# Designing a nanobody against ribosomal protein eS4

The target is small ribosomal subunit protein eS4 from the TACK group.

Target sequence: MGSMGSSRHMKRSAAPSFWKIPRKLGQFVVKPSPGPHPISESYSLAILLRDVLKVVKNMREARYVINSGKILVDGVVRMDKKFPVGLMDVIHIPSMNKFYRMLPSKKAMLFPKEIDSESAKLKLCKVKSKNKVKSNKFSYGLHDGRTILSKEDLGLNVGDSVLITIPEGKLVDKVKLEKGSLVLFLKGKHIGKIGTVNDLVKGTFSTEKSAEVYVEGETVRVPLRVLLVVGKDKPLLPVEVGE

Starting nanobody, numbered sequentially rather than by an antibody scheme: QVQLVESGGGLVQPGGSLRLSCAASGSIFSTYDMGWYRQAPGKQRELVAHIFSGGSTDYADSVKGRFTISRDNAKNTVYLQMNSLKPEDTAVYYCNEDITVTYRGRRYIFGLNDSWGQGTQVTVSS

The predicted pose of the binder on its target:
């Protein structure tokens, strides 16, 4: 007599450590559904509401609020308690008139920072892929699973960033990864901090591309995958949690 | 989801007038922001005029004072009255539902639908 399917839940020990789930909860936690964010880099929507935002008392309330269409992610109502919420996603709770952006910080790899309603209409995304498709169009894949199609080459490469409207995905601005760019650390010692790119280091067949970044009074060399380009003179959006 | 059909284009002499119409299908037209766009041969499509659901309007500098956007919510229709037409107004004109964002103190207006209609041709020539 199985009480739950293994595909809907996972053991607590398999949950990503950044969830910071209290040990007093049972052995199992709600597993994020497959989606645009990897499980290791996302919360399930229900866990986010109950355990991270703490805007509901228990999982029953979390499921009720979600199933009632009371929660938006990137401007879209999501009724899946397992919906994966990841980097730069915007959570909107209309009944509370609250907006949160999921940002890296020392407190948590994905920390829900409260933002204003104007910022909540925009999202900064990392370009993960660039392909030429049918009819000589360009397809740009973003870190959150979105795609931008363009008839013209936008001059973007993997590792660059775009500012888009949400939910619509219209391109508002872009910023390239280059010397002098401001970058946000997504992981590691300097997580949540902004640094300035001093140099880009070519990858090899066996080593990934990296950047030399000045941050917090020191220069470090890190892979491009742990960086998000956020601006040139100043960030395109507020991206620091602070505290 | 919203279907839009442009009409009212034609051949007109410089200084002349035309009125374009954009018929929309949809149950809550009155809540939409709407825009007129144009694309001349060899050029990128550009916003010409925008009307918010509340009735306020914005215009491209090149058409201010000559063009007027309006809406009739009872008929689900947006109009573009074009007066004092110039040869440089020659283009295919399109309508779209718009979205608006404010970024760094500036307003940005985008056509919502990526699948543009056939449009309506406006030709201004002597």
């Amino acid at each position: 007599m199985g009480s739950m399917g293994s595909s809907r839940h996972m053991k607590r020990s398999a949950a990503p450590s950044f969830w910071k789930i209290p040990r007093k909860l049972g052995q199992f936690v709600v597993k994020p559904s497959p989606g645009p964010h990897p499980i290791s880099e996302s919360y399930s929507l229900a866990i986010l509401l109950r355990d991270v935002l703490k805007v509901v008392k228990n999982m029953r309330e979390a499921r009720y609020v979600i199933n009632s269409g009371k929660i938006l992610v990137d401007g879209v109502v999501r009724m899946d308690k397992k919906f994966p919420v990841g980097l730069m996603d915007v959570i909107h709770i209309p009944s509370m008139n609250k907006f949160y952006r999921m940002l890296p910080s020392k407190k948590a790899m994905l920390f829900p920072k409260e933002i204003d309603s104007e910022s909540a209409k925009l999202k900064l995304c990392k370009v993960k892929s660039k392909n030429k498709v049918k009819s000589n169009k360009f397809s740009y894949g973003l870190h959150d699973g979105r795609t931008i199609l363009s008839k013209e080459d936008l001059g973007l490469n993997v590792g660059d960033s775009v500012l888009i409207t949400i939910p619509e995905g219209k391109l508002v601005d872009k910023v390239k990864l280059e010397k002098g760019s401001l970058v946000l650390f997504l992981k590691g010692k300097h997580i949540g901090k902004i640094g300035t790119v001093n140099d880009l280091v070519k990858g090899t067949f066996s080593t990934e591309k990296s950047a030399e970044v000045y941050v917090e009074g020191e220069t470090v060399r890190v892979p491009l995958r742990v960086l998000l380009v956020v601006g040139k003179d100043k960030p395109l959006l507020p991206v620091e949690v602070g505290e | 989801q919203v279907q839009l059909v442009e009409s009212g284009g034609g051949l007109v002499q410089p200084g002349g007038s035309l009125r374009l119409s954009c018929a929309a299908s949809g149950s809550i037209f009155s809540t939409y922001d709407m825009g007129w766009y144009r694309q001349a041969p060899g050029k990128q499509r550009e916003l010409v005029a925008h009307i918010f659901s509340g009735g306020s309007t914005d215009y491209a500098d090149s058409v201010k004072g000559r063009f007027t956007i309006s809406r009739d919510n009872a008929k689900n229709t947006v109009y573009l009255q074009m007066n004092s037409l110039k040869p440089e107004d020659t283009a295919v004109y399109y309508c779209n539902e718009d979205i608006t964002v404010t970024y760094r103190g500036r307003r940005y207006i985008f056509g919502l639908n990526d699948s543009w209609g056939q449009g309506t041709q406006v030709t201004v020539s002597s």

Every structure here is predicted, and every binding outcome is computed from those structures rather than measured.

## Round 1: I99V, V101I and F110L

With I99V, V101I and F110L, the predicted affinity of the binder for the target falls. All three sit in the binder's CDR3 loop, where I99 rests against target E168, V101 against target T165, and F110 across target T165, K170, L171 and V172. The replacements are still hydrophobic, yet the variant cannot be placed reliably on the target. Shape may matter, though no single swap can be blamed.

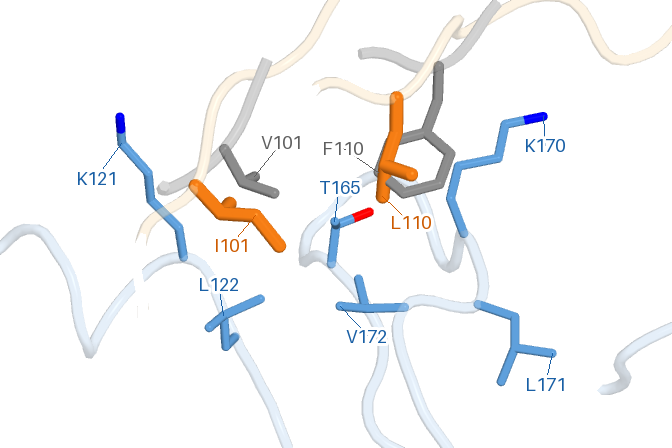
F110L and V101I near target L122, T165, K170 and V172, with old side chains in gray, new ones in orange and target residues in blue. In every panel, a dashed line is a polar contact in that particular model; the text follows the consensus of the predictions, so the two can differ.

## Round 2: Y103G, F110L and L112D

Predicted affinity after Y103G, F110L and L112D stands below that of the starting design. In CDR3, Y103 lies against target L122, L163, V172 and L236 and hydrogen-bonds to target D173, while L112 makes a backbone hydrogen bond to target K170. The swaps remove two aromatic rings and add a charge, plausibly a poor match for this largely nonpolar patch. No dependable binding mode emerges.

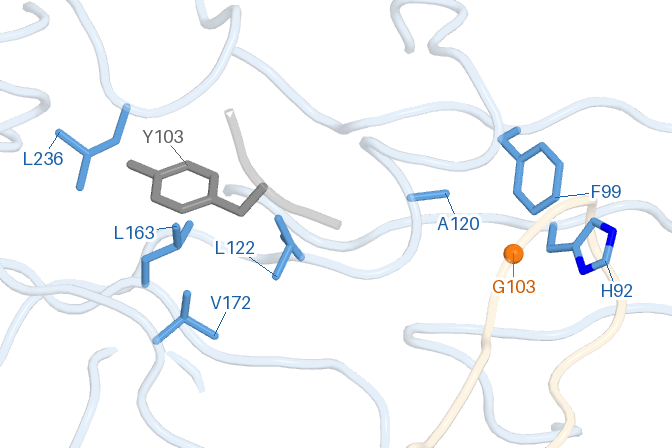
Y103G, overlaid on the earlier pose, among target L122, L163, V172 and L236.

## Round 3: T31K

T31K is predicted to render the binder less potent at binding the target. T31, in CDR1, has no consistent partner on the target, and the lysine variant's position is uncertain. The contacts do not explain this loss.

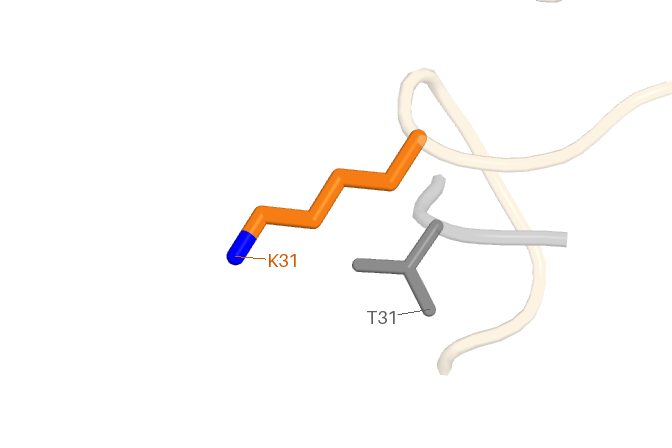
T31K, with no target residue close enough to be drawn.

## Round 4: I99L, R104Y and F110I

The computed verdict on I99L, R104Y and F110I is reduced binding. CDR3 residue R104 leans on target K234 and L236 and hydrogen-bonds to the backbone of target P235, but it also brings its positive charge close to that lysine. Tyrosine removes the like charge, yet the complex becomes poorly defined. The rigid ring may fit badly, or the reshaped side chains at binder positions 99 and 110 may be responsible.

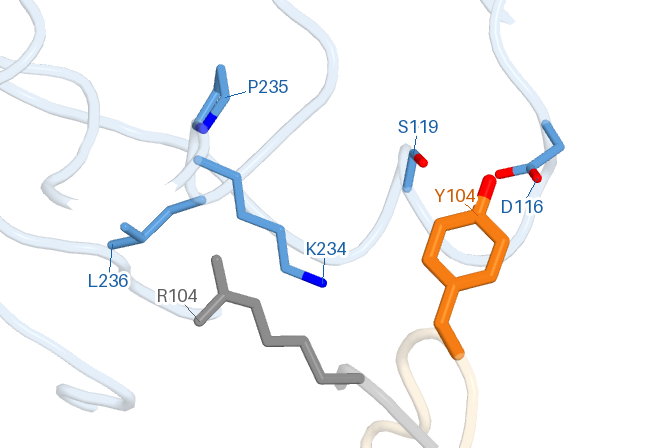
R104Y, overlaid on the earlier pose, beside target K234, P235 and L236.

## Round 5: V101K, R104Q and F110T

With V101K, R104Q and F110T, modelled affinity falls. Binder V101 and F110 both offer nonpolar surface to target T165, and the swaps put a charge and a small polar group in their place. That may outweigh any relief from neutralizing R104 beside target K234, but the new contacts are too uncertain to read.

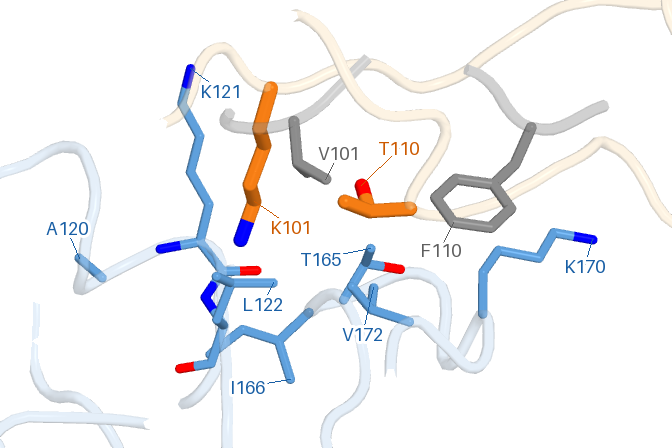
V101K and F110T, overlaid on the earlier pose, near target K121, T165, K170 and V172.

## Round 6: I99P

Expected affinity after I99P stands below that of the starting design. The isoleucine meets target E168, whereas the proline variant finds no clear placement. Proline restricts the backbone and lacks an amide hydrogen, so it may distort CDR3 as well as lose that contact.

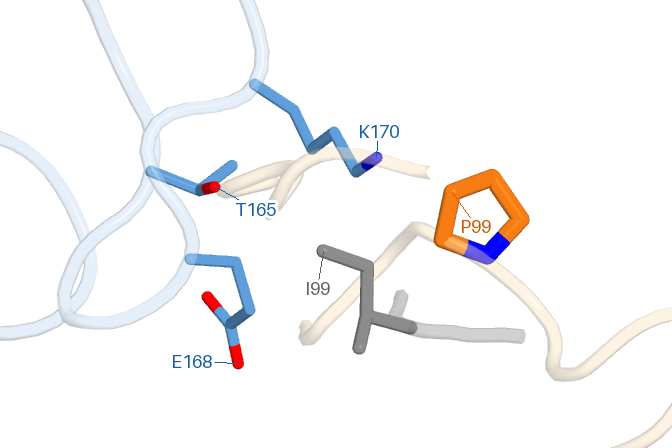
I99P, overlaid on the earlier pose, near target T165, E168 and K170.

## Round 7: D114S

D114S renders the binder less potent in the prediction. D114, in CDR3, forms a salt bridge with target K170, which a short, neutral serine cannot reproduce. This swap alone leaves the binding mode in doubt, suggesting that the charge pair helps anchor the loop.

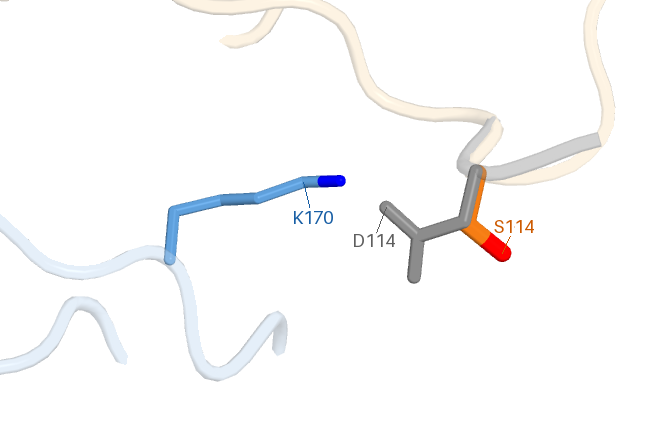
D114S, overlaid on the earlier pose, beside target K170.

## Round 8: F110L

The verdict on F110L alone is reduced predicted binding. Phenylalanine spreads a flat ring over target T165 and K170 through V172, and with leucine the model no longer settles on an arrangement. Leucine's branched shape probably fits less well in this version of the loop, which may also contribute to the losses in rounds 1 and 2.

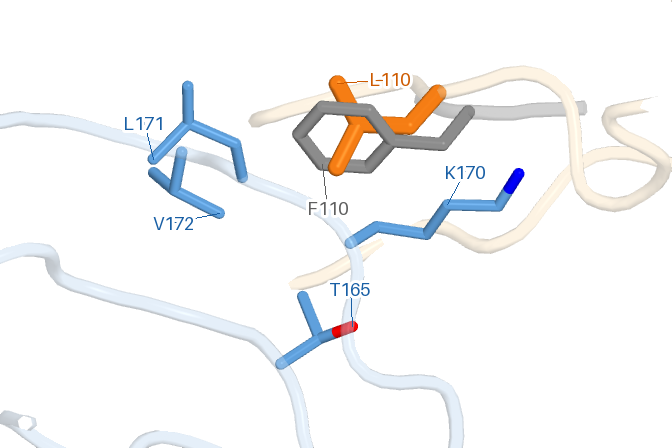
F110L beside target T165, K170, L171 and V172.

## Round 9: R104G

With R104G, computed affinity falls. Glycine removes the like charge near target K234, but leaves no side chain to lie along that residue and target L236, and it may loosen the loop. The variant lacks a convincing fit, so removing the charge appears insufficient by itself.

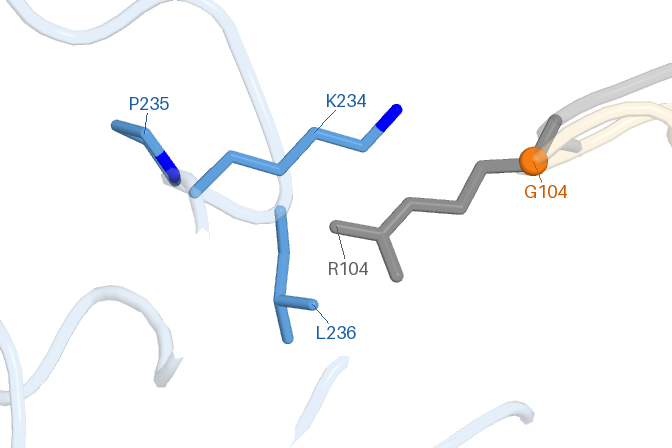
R104G beside target K234, P235 and L236.

## Round 10: V101T

Predicted affinity after V101T stands below that of the starting design. Threonine is close to valine in shape but trades a methyl group for a hydroxyl at the contact with target T165. The binder's placement becomes unreliable, which suggests that this position needs nonpolar character.

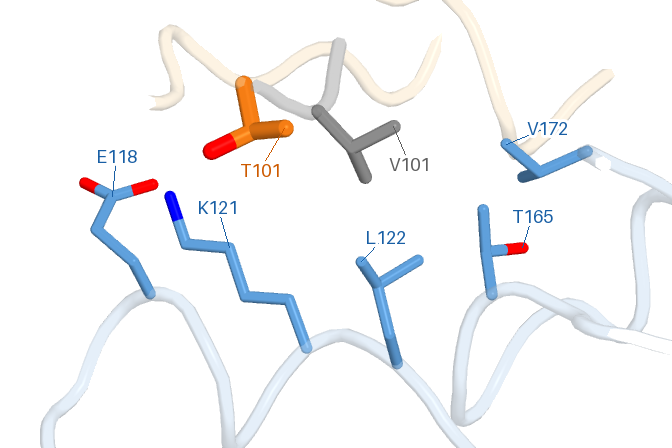
V101T, overlaid on the earlier pose, near target L122, T165 and V172.

## Round 11: T102F, Y103H and F110D

T102F, Y103H and F110D are expected to render the binder less potent. CDR3 residue T102 only grazes target L122, and phenylalanine adds bulk there. Histidine offers the target's leucines a smaller, more polar ring, while aspartate would put a charge near target V172. Any of these could account for the ill-defined complex. The starting nanobody remains the best design so far.

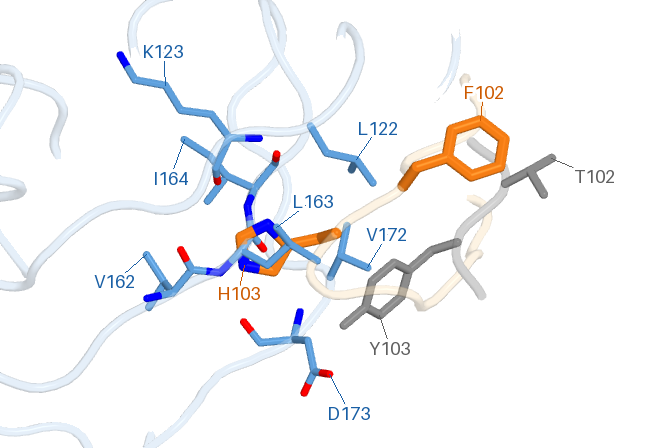
Y103H and T102F, overlaid on the earlier pose, near target L122, L163, V172 and D173.

## Round 12: R104Q, Y108R and F110V

The computed verdict on R104Q, Y108R and F110V is improved binding, and all three swaps carry forward. Binder Q104 stays against target K234 and L236, sheds the like charge, and hydrogen-bonds to the target backbone at both K234 and P235. Also in CDR3, R108 keeps the tyrosine's contact with target V172 and adds a hydrogen bond to its backbone.

There are costs. V110 only skims the surface that F110 covers, binder G111 loses its backbone hydrogen bond to target K170, and framework Q44 loses its hydrogen bond to target E152. Binder V101 also shifts from target T165 to V172. The new bonds and reduced repulsion plausibly outweigh the losses, but no swap earns the credit alone, and R104Q also appears in the unsuccessful round 5.

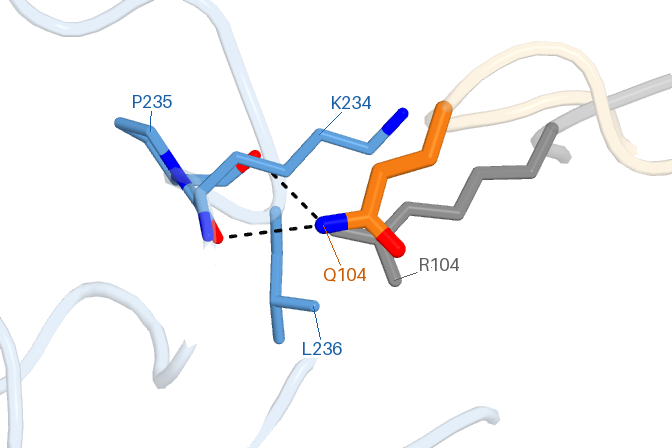
R104Q beside target K234, P235 and L236.

## Round 13: T31G, V101T and Q104N

With T31G, V101T and Q104N, predicted affinity falls far below that of the best design so far. Binder T31 still has no regular contact, but V101 now rests on target L122 and V172, where a hydroxyl is probably unwelcome. Asparagine is one methylene shorter than glutamine and may not reach the target backbone at K234 and P235. The modelled complex is unreliable, and the three effects cannot be separated.

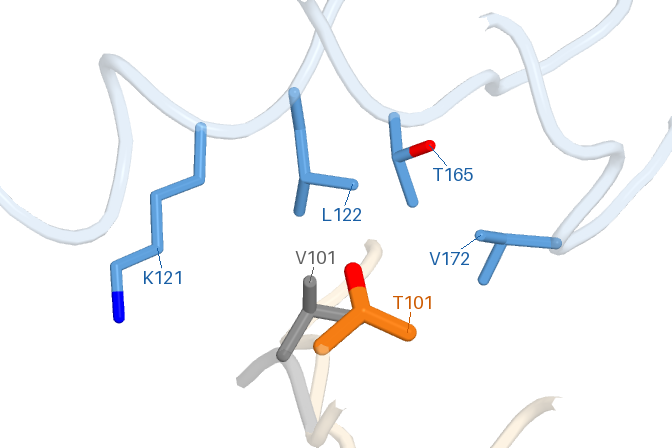
V101T, overlaid on the earlier pose, near target K121, L122, T165 and V172.

## Round 14: T100S

Modelled affinity after T100S stands above that of the best design so far, and the swap is kept. In CDR3, T100 brushes target K121, while the smaller serine has no persistent contact. Losing a methyl group might help the loop settle, but the contacts offer no clear explanation.

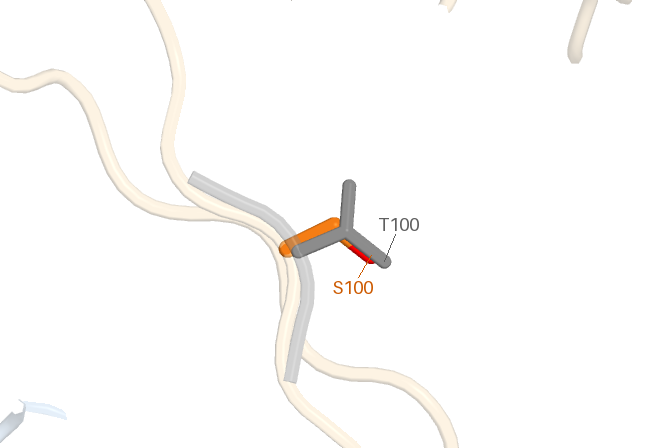
T100S, with no target residue close enough to be drawn.

## Round 15: G111N

G111N is predicted to render the binder more potent than the best design so far, and it is kept too. Like the glycine, N111 makes only glancing contact with target K170. The gains lie elsewhere: Y32 in CDR1 now rests against target E168 and hydrogen-bonds to it, and binder V110 settles onto target K170. Asparagine is less flexible than glycine and may act indirectly by shaping CDR3.

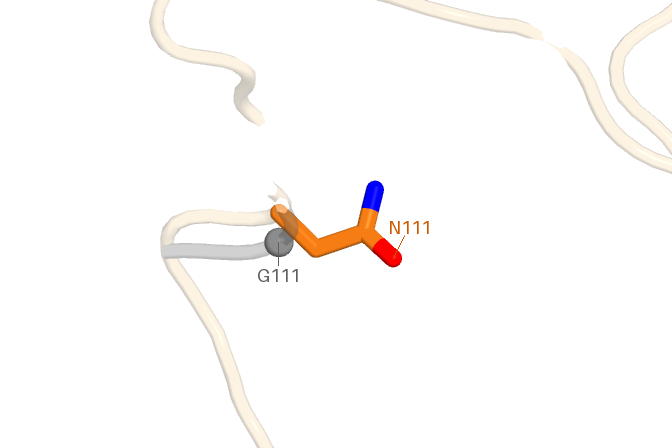
G111N, with no target residue close enough to be drawn.

## The resulting design

The best design overall carries T100S, R104Q, Y108R, F110V and G111N. Its predicted binding is far better than that of the starting nanobody, although confidence in the modelled interface is only moderate.

Final sequence: QVQLVESGGGLVQPGGSLRLSCAASGSIFSTYDMGWYRQAPGKQRELVAHIFSGGSTDYADSVKGRFTISRDNAKNTVYLQMNSLKPEDTAVYYCNEDISVTYQGRRRIVNLNDSWGQGTQVTVSS

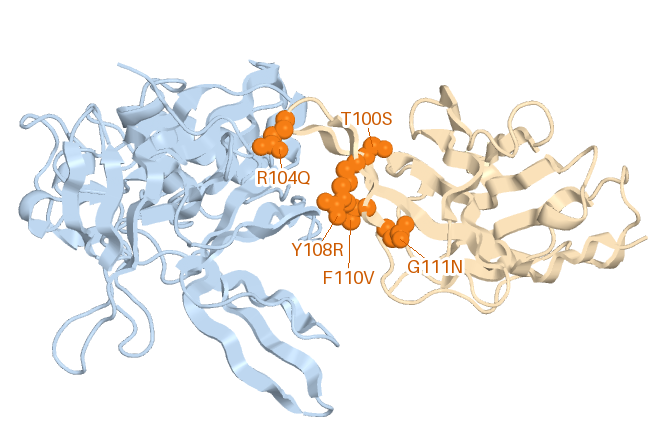
The whole final complex, with the target in pale blue, the binder in pale orange and the side chains that differ from the start as orange spheres.

## What this target wants from a binder

The predictions favor an interface carried by CDR3 and centered on nonpolar contact. Binder V101 covers target L122 and V172, and I99 meets target T165 and E168. Binder Y103 supplies a ring for the patch around target L122, L163 and L236, plus a hydrogen bond to target D173, although it is never swapped alone.

Around this center, they favor well-placed polar groups. These are a long, neutral amide at binder position 104 for the backbone of target K234 and P235, an arginine at 108 for the backbone of target V172, and an acid at 114 for target K170. Binder L112 adds a backbone hydrogen bond to that same lysine, and Y32 engages target E168. Serine at binder position 100 and asparagine at 111 seem to help indirectly, while valine at 110 is supported only alongside Q104 and R108.

In the binder, the predictions argue against proline at 99, a polar side chain at 101, glycine at 104, leucine at 110, lysine at 31 and loss of the negative charge at 114.